Scientist: This site on an Enterococcus PRD domain-containing protein puts a helix rich in arginine and histidine beside a patch of leucine, methionine and tyrosine. A binder has to cover the greasy surface without burying the polar groups unpartnered. Our starting point is a helical minibinder of 85 residues.

Target sequence: MHLTLMMTKIIQDVIGIIESELAITFKKDSFNYSRFITHLRHLIQRQVRDQQIFSDNSELYSTVRLQYPKVAACVDKIDAYFEKEYHWKYSDEEKLYLIMHINRVCAEN

Starting binder: MRRRRLSRAVERLLDAIEEEAFREARKVAKAALEILRAEVEVNRLEPGDDVESAKKLIDKAEDVAYGALDALYRVLDAVDEIKRQ

Here is the predicted structure of the unmutated complex.
Amino acid sequence: MHLTLMMTKIIQDVIGIIESELAITFKKDSFNYSRFITHLRHLIQRQVRDQQIFSDNSELYSTVRLQYPKVAACVDKIDAYFEKEYHWKYSDEEKLYLIMHINRVCAEN
Amino acid sequence: MRRRRLSRAVERLLDAIEEEAFREARKVAKAALEILRAEVEVNRLEPGDDVESAKKLIDKAEDVAYGALDALYRVLDAVDEIKRQ
Repeated sequence: MHLTLMMTKIIQDVIGIIESELAITFKKDSFNYSRFITHLRHLIQRQVRDQQIFSDNSELYSTVRLQYPKVAACVDKIDAYFEKEYHWKYSDEEKLYLIMHINRVCAEN
Repeated sequence: MRRRRLSRAVERLLDAIEEEAFREARKVAKAALEILRAEVEVNRLEPGDDVESAKKLIDKAEDVAYGALDALYRVLDAVDEIKRQ
């Protein structure tokens, strides 16, 4: 139960950062939003469960940031939120997944 | 709050499902990143009909991989829900 309440708060805060930084408003009853929330929840769960993915994709991460600089800046603010509020440090691979998730949900916005 | 009401046999089956779904989700996620890698490379190419066809195929492949990942995560969610009850 505590994790469920914490998860709800974290997701709401992250959604707020995305909507603010990218100047969008999610249609929260849409399939694409529901899919994004599922992916986001599992990214957070991996951190809570100490199951973060650490693989050698830092080169791809650097390239993706150059091609999608607005989304990368948004992810940097989300990463800072995780660090400040929960003292979580996400790997480049997990941040790469977050860029991918945001790109997909915003392409359908 | 009920913490445990499952037989040992059922718990072992749920653990096996969870382990397989987790492993497959990892594989699908890695495949999605390889498709994303192809995306960033094709974006560097000079425009052309072949390049535009490749971009469309890559976008479709990304959506398929993203949907498969979603389905596997929903299997993991279902296991969590059953274990929690």

Colleague: All the structures and binding effects we discuss come from a structure prediction model, not from laboratory measurement.

Scientist: What does R26Y/Y73S do, with one replacement in each binder helix?

Colleague: It is predicted to bind far worse. In the parent sequence, meaning the best design so far, R26 rests on target I53, while Y73 lies against target T38, H39 and H42 and hydrogen-bonds to R46. The variant has no reliable placement. Serine probably cannot fill the ring's space, though either replacement could be responsible.

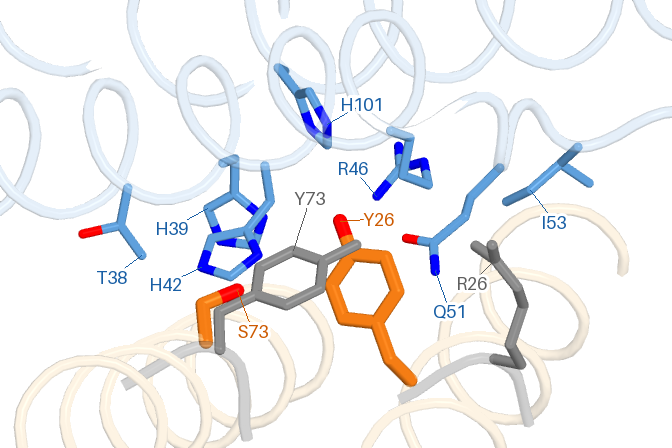
R26Y/Y73S overlaid on the parent pose, with old side chains gray, new ones orange and target residues, including H39, H42, R46 and I53, blue. Throughout, dashed lines are the polar contacts of just the one model drawn; the text counts only contacts that most of the models share.

Scientist: And L36M/V40N, both in helix 1?

Colleague: The predicted effect is strongly negative. Binder L36 ordinarily touches target V64, and V40 sits against target T63 and Q67. Asparagine may be too polar there, but the variant's position is too uncertain to reveal new contacts.

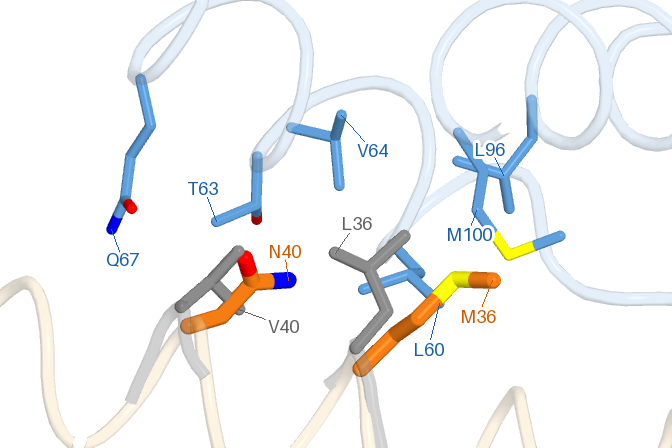
L36M/V40N on the parent pose, with target T63, V64 and Q67.

Scientist: What about Y66F/L69E in helix 2?

Colleague: That is a better predicted binder, and it becomes the parent sequence. F66 keeps the tyrosine's contacts with target M100, H101 and R104, while giving up R35 and H39. Where L69 simply touched target H39, E69 hydrogen-bonds to both H39 and H101. Binder D70 also gains a hydrogen bond to target T38. A carboxylate plausibly suits the histidines, whose rings can donate hydrogen bonds, but neither replacement can take sole credit.

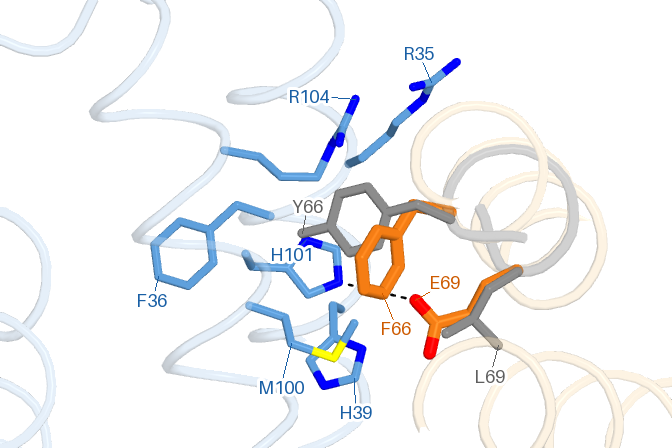
Y66F/L69E with target H39, M100, H101 and R104.

Scientist: From that parent sequence, how does D59E/D70W fare?

Colleague: It is a much poorer predicted binder. D59 forms a salt bridge with target R104, and D70 meets target R35 and T38. Neither new residue holds a steady contact, and the binder shifts, with helix 1 losing contacts to target Y97. Tryptophan may be too bulky for a small acid's place.

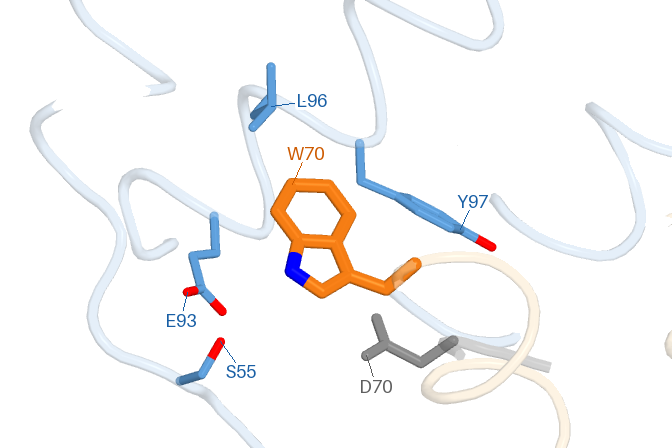
D70W, with the old binder overlaid on the new pose, and target S55, E93, L96 and Y97.

Scientist: Suppose tyrosine enters both helices, as N43Y/E69Y?

Colleague: Predicted binding is far worse. N43 hydrogen-bonds to target Q67 and Y68, as E69 does to the target histidines. No dependable arrangement emerges with the tyrosines, whose large rings may be unable to reproduce that geometry.

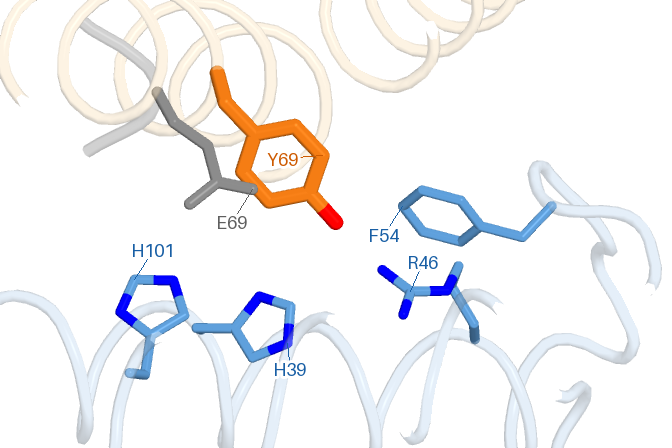
E69Y with target H39, R46, F54 and H101.

Scientist: What happens with N43M/F66T?

Colleague: It has a large negative predicted effect, and the binding geometry is unresolved. Methionine lacks the amide that N43 offers target Q67 and Y68, and threonine is probably too small to cover target M100, H101 and R104 as F66 does.

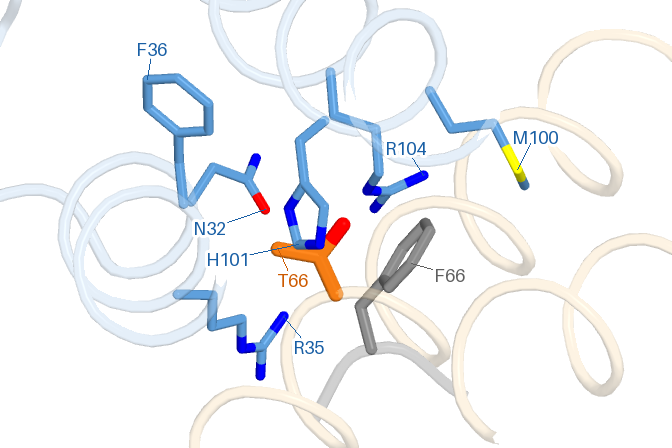
F66T on the parent pose, with target M100, H101 and R104.

Scientist: E39R/D77A replaces two acids. What follows?

Colleague: The variant is predicted to bind much worse. Binder E39 hydrogen-bonds to target Y68, which arginine only grazes. D77 makes a salt bridge to target R41 and a hydrogen bond to H42, and alanine keeps neither. Binder E69 gains contact with target Y97, apparently without making up for the losses.

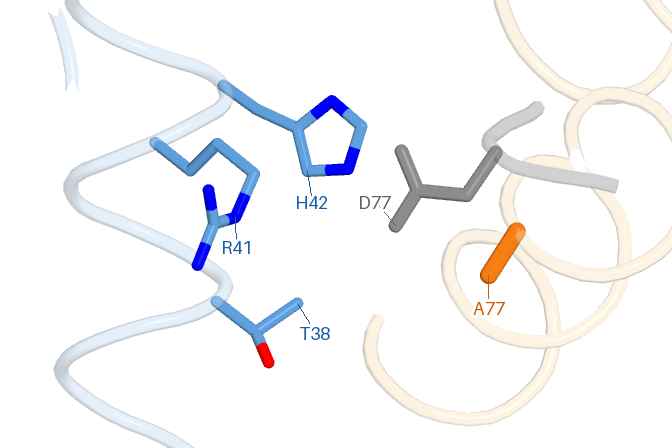
D77A with target T38, R41 and H42.

Scientist: How about R26A/A32P in helix 1?

Colleague: A far poorer predicted binder results, with no trustworthy placement. Alanine removes most of the side chain that meets target I53. A32 only brushes target M100, but proline lacks the backbone hydrogen a helix needs, so it may distort helix 1.

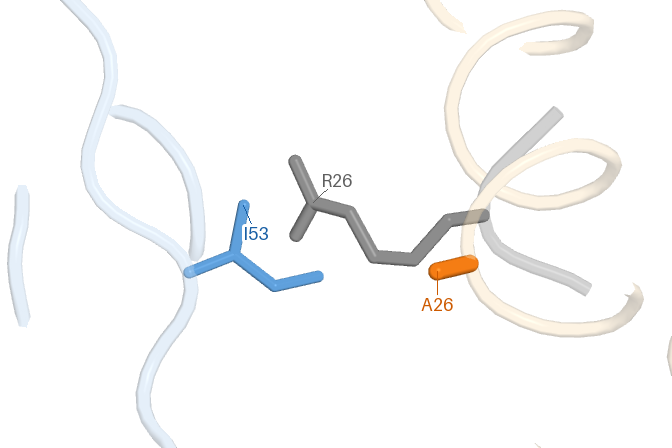
R26A with target I53.

Scientist: And A29L/V40T in the same helix?

Colleague: The predicted effect is positive, so both replacements join the parent sequence. L29 stays against target Y97, though without the backbone hydrogen bond that A29 makes. T40 preserves valine's contacts with target T63 and Q67, including the backbone hydrogen bond to Q67, and binder A32 settles against target M100. Leucine may cover the ring more fully, while threonine keeps valine's branched shape beside polar neighbors. Their separate contributions are unknown.

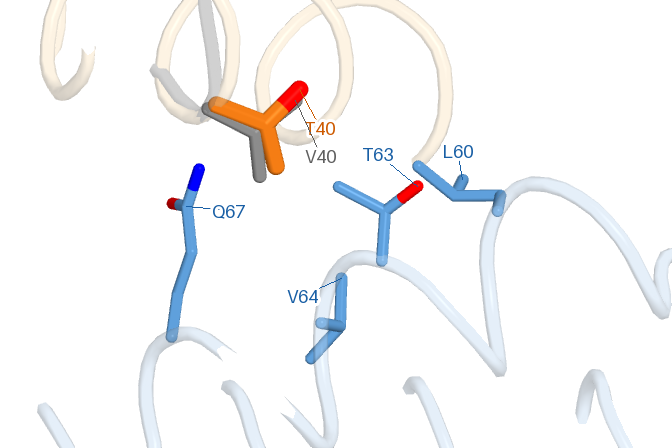
V40T with target L60, T63, V64 and Q67.

Scientist: What does D70T/L76Y do to helix 2?

Colleague: It makes predicted binding far worse. D70 lies against target R35 and hydrogen-bonds to T38, while L76 leans on target H42. Losing a charge near arginine or crowding the histidine could matter, but the modelled complex is too uncertain to tell.

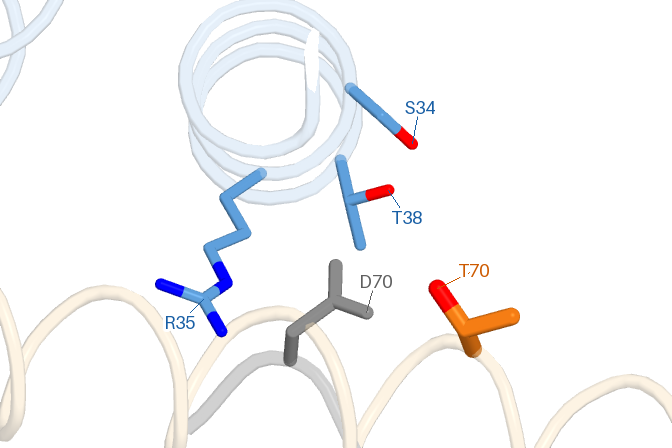
D70T on the parent pose, with target S34, R35 and T38.

Scientist: What comes of L33W/Y73H?

Colleague: This is a much poorer predicted binder. L33 nestles against target E93, L96 and Y97, whereas tryptophan leaves Y97 and reaches target N57 and L60. H73 keeps most of the tyrosine's contacts but lacks its hydrogen bond to target R46. Binder K30 also loses its salt bridge to target E93, although binder E18 gains one to target R49. Reaching more residues need not mean fitting better.

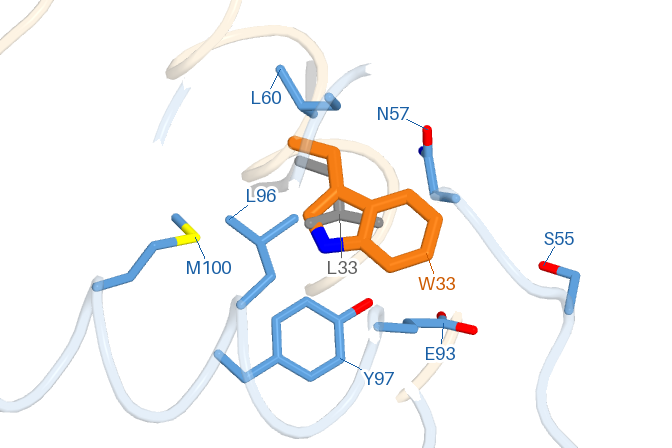
L33W with target N57, L60, E93, L96 and Y97.

Scientist: R26F/R37M makes two arginines hydrophobic. How does that go?

Colleague: It is predicted to bind far worse. F26 keeps target I53 and adds R46 and Y97, while position 37 trades faint contacts with target N57 and L60 for faint ones with T63 and V64. Those local changes don't explain the result. Losses elsewhere might, including the hydrogen bond from binder E39 to target Y68.

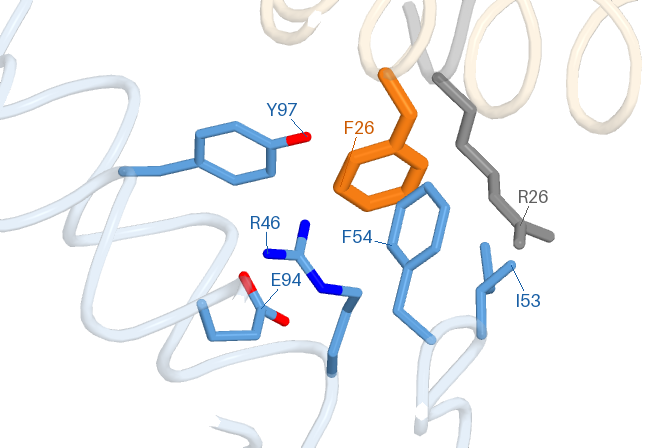
R26F with target R46, I53 and Y97.

Scientist: And R37N/E69P?

Colleague: The predicted effect is sharply negative, with no credible docked arrangement. R37 only skims target N57 and L60, so I suspect the proline more: it removes the carboxylate that pairs with target H39 and H101, and may kink helix 2.

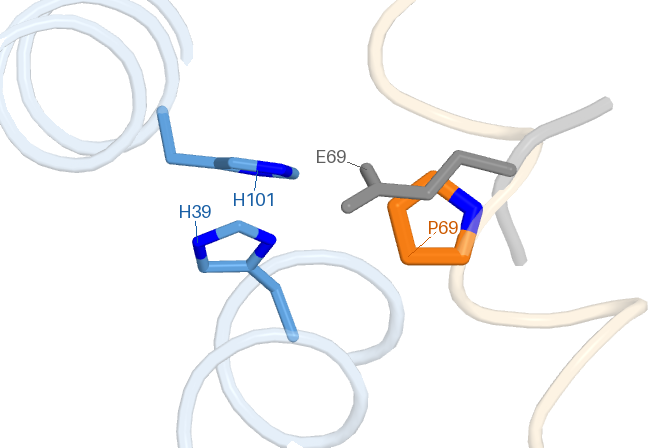
E69P on the parent pose, with target H39 and H101.

Scientist: How does T40N/D59A compare with the parent sequence?

Colleague: It is a far poorer predicted binder. N40 hardly reaches target T63 and Q67, which threonine fits closely, and binder N43 loses its hydrogen bond to target Q67. A59 gives up the salt bridge to target R104. Both variants containing N40 fare badly, suggesting a preference for a branched shape, though each carries another replacement.

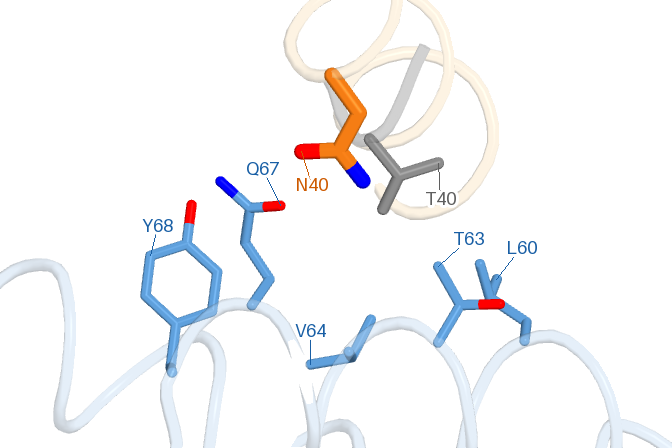
T40N with target T63, V64, Q67 and Y68.

Scientist: What about F66M/E69R?

Colleague: Binding is expected to be much worse, and the new contacts are uncertain. Methionine lacks the flat ring that covers target M100, H101 and R104. Arginine replaces an acceptor for the target histidines with a positively charged donor, probably a poor match for this already basic surface.

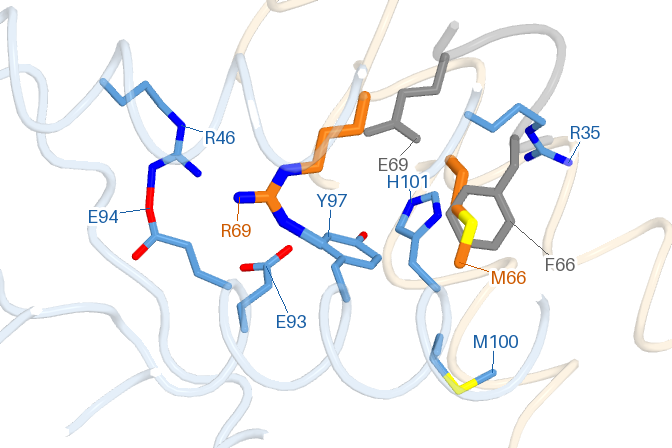
F66M/E69R with target R35, Y97, M100 and H101.

Scientist: And E39A/Y73F, which trims a polar group from each helix?

Colleague: That variant is predicted to bind worse. A39 loses the hydrogen bond to target Y68. F73 still lies against target T38, H39 and H42, but the hydrogen bonds to H42 and R46 disappear, and the binder shifts. The drop is smaller than in the variants with serine or histidine at 73, hinting that the six-membered ring helps, although the accompanying replacements differ.

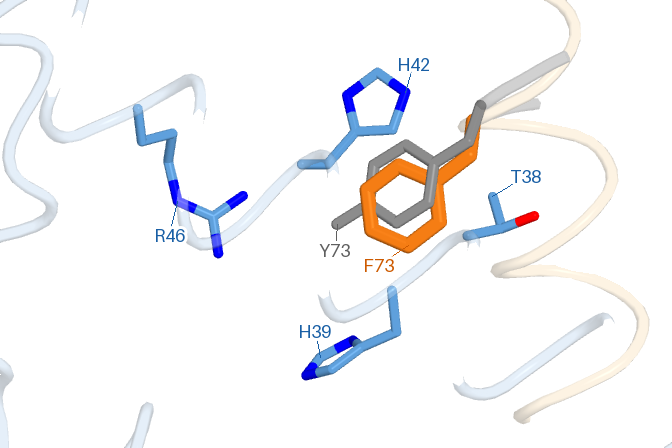
Y73F with target T38, H39, H42 and R46.

Scientist: What is the effect of R44I/L76W?

Colleague: Strongly negative, according to the prediction. R44 is only lightly in touch with target T63 and Q67, and L76 rests against target H42. The variant cannot be placed with confidence. As with tyrosine at 76, a large ring may not fit, but neither variant isolates that replacement.

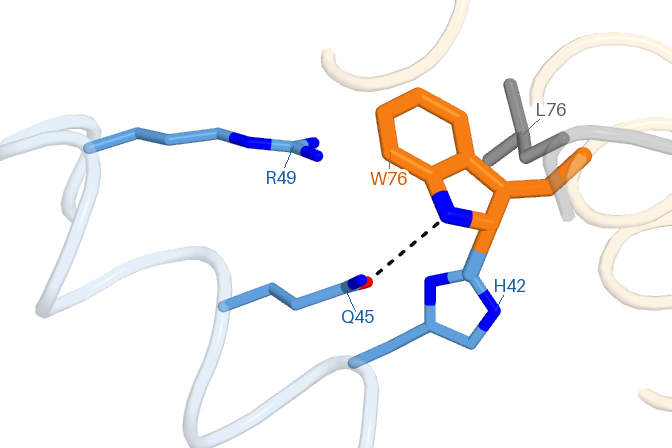
L76W with target H42, Q45 and R49.

Scientist: Which design comes out best overall?

Colleague: The one carrying A29L/V40T/Y66F/L69E. It is a far better predicted binder than the start, and its interface is modelled with confidence.

Its sequence is: MRRRRLSRAVERLLDAIEEEAFREARKVLKAALEILRAETEVNRLEPGDDVESAKKLIDKAEDVAFGAEDALYRVLDAVDEIKRQ

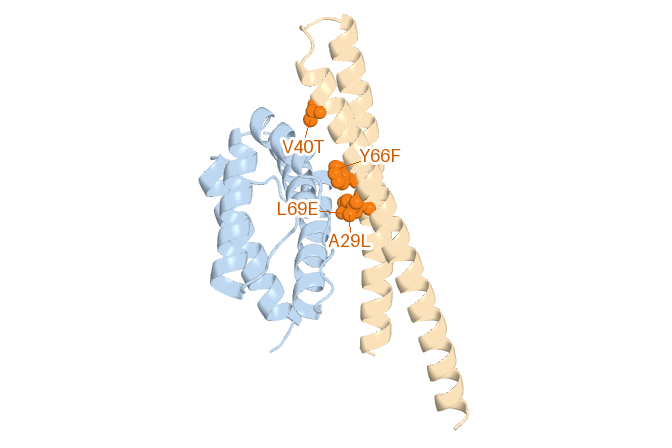
The whole final complex, with the target pale blue, the binder pale orange and side chains that differ from the start as orange spheres.

Scientist: So what does this target want from a binder?

Colleague: On helix 1, the predictions favor aliphatic side chains, with L29, A32, L33 and L36 covering the patch formed by target V64, L96, Y97 and M100. A small branched residue at binder position 40 fits against target T63 and Q67. Around these, binder E39 and N43 supply hydrogen bonds in the region of target Q67 and Y68, binder K30 pairs with target E93, and binder F22 and R26 cover target I53.

On helix 2, they favor acids interspersed with aromatic rings. Binder D59, E62, D63, D77 and D80 complement the target arginines at 35, 41, 49 and 104. Binder E69 links target H39 and H101, and binder D70 hydrogen-bonds to target T38. Phenylalanine at 66 covers target M100, H101 and R104, while tyrosine at 73 offers both a ring for target H42 and a hydrogen bond to target R46.

Because the replacements come in pairs, preferences at single positions remain inferences. With that limit, the predictions argue against removing or reversing the interface acids, putting proline within the helices, losing the rings at 66 and 73, placing asparagine at 40, and introducing bulky aromatics at 26, 33, 69, 70 or 76.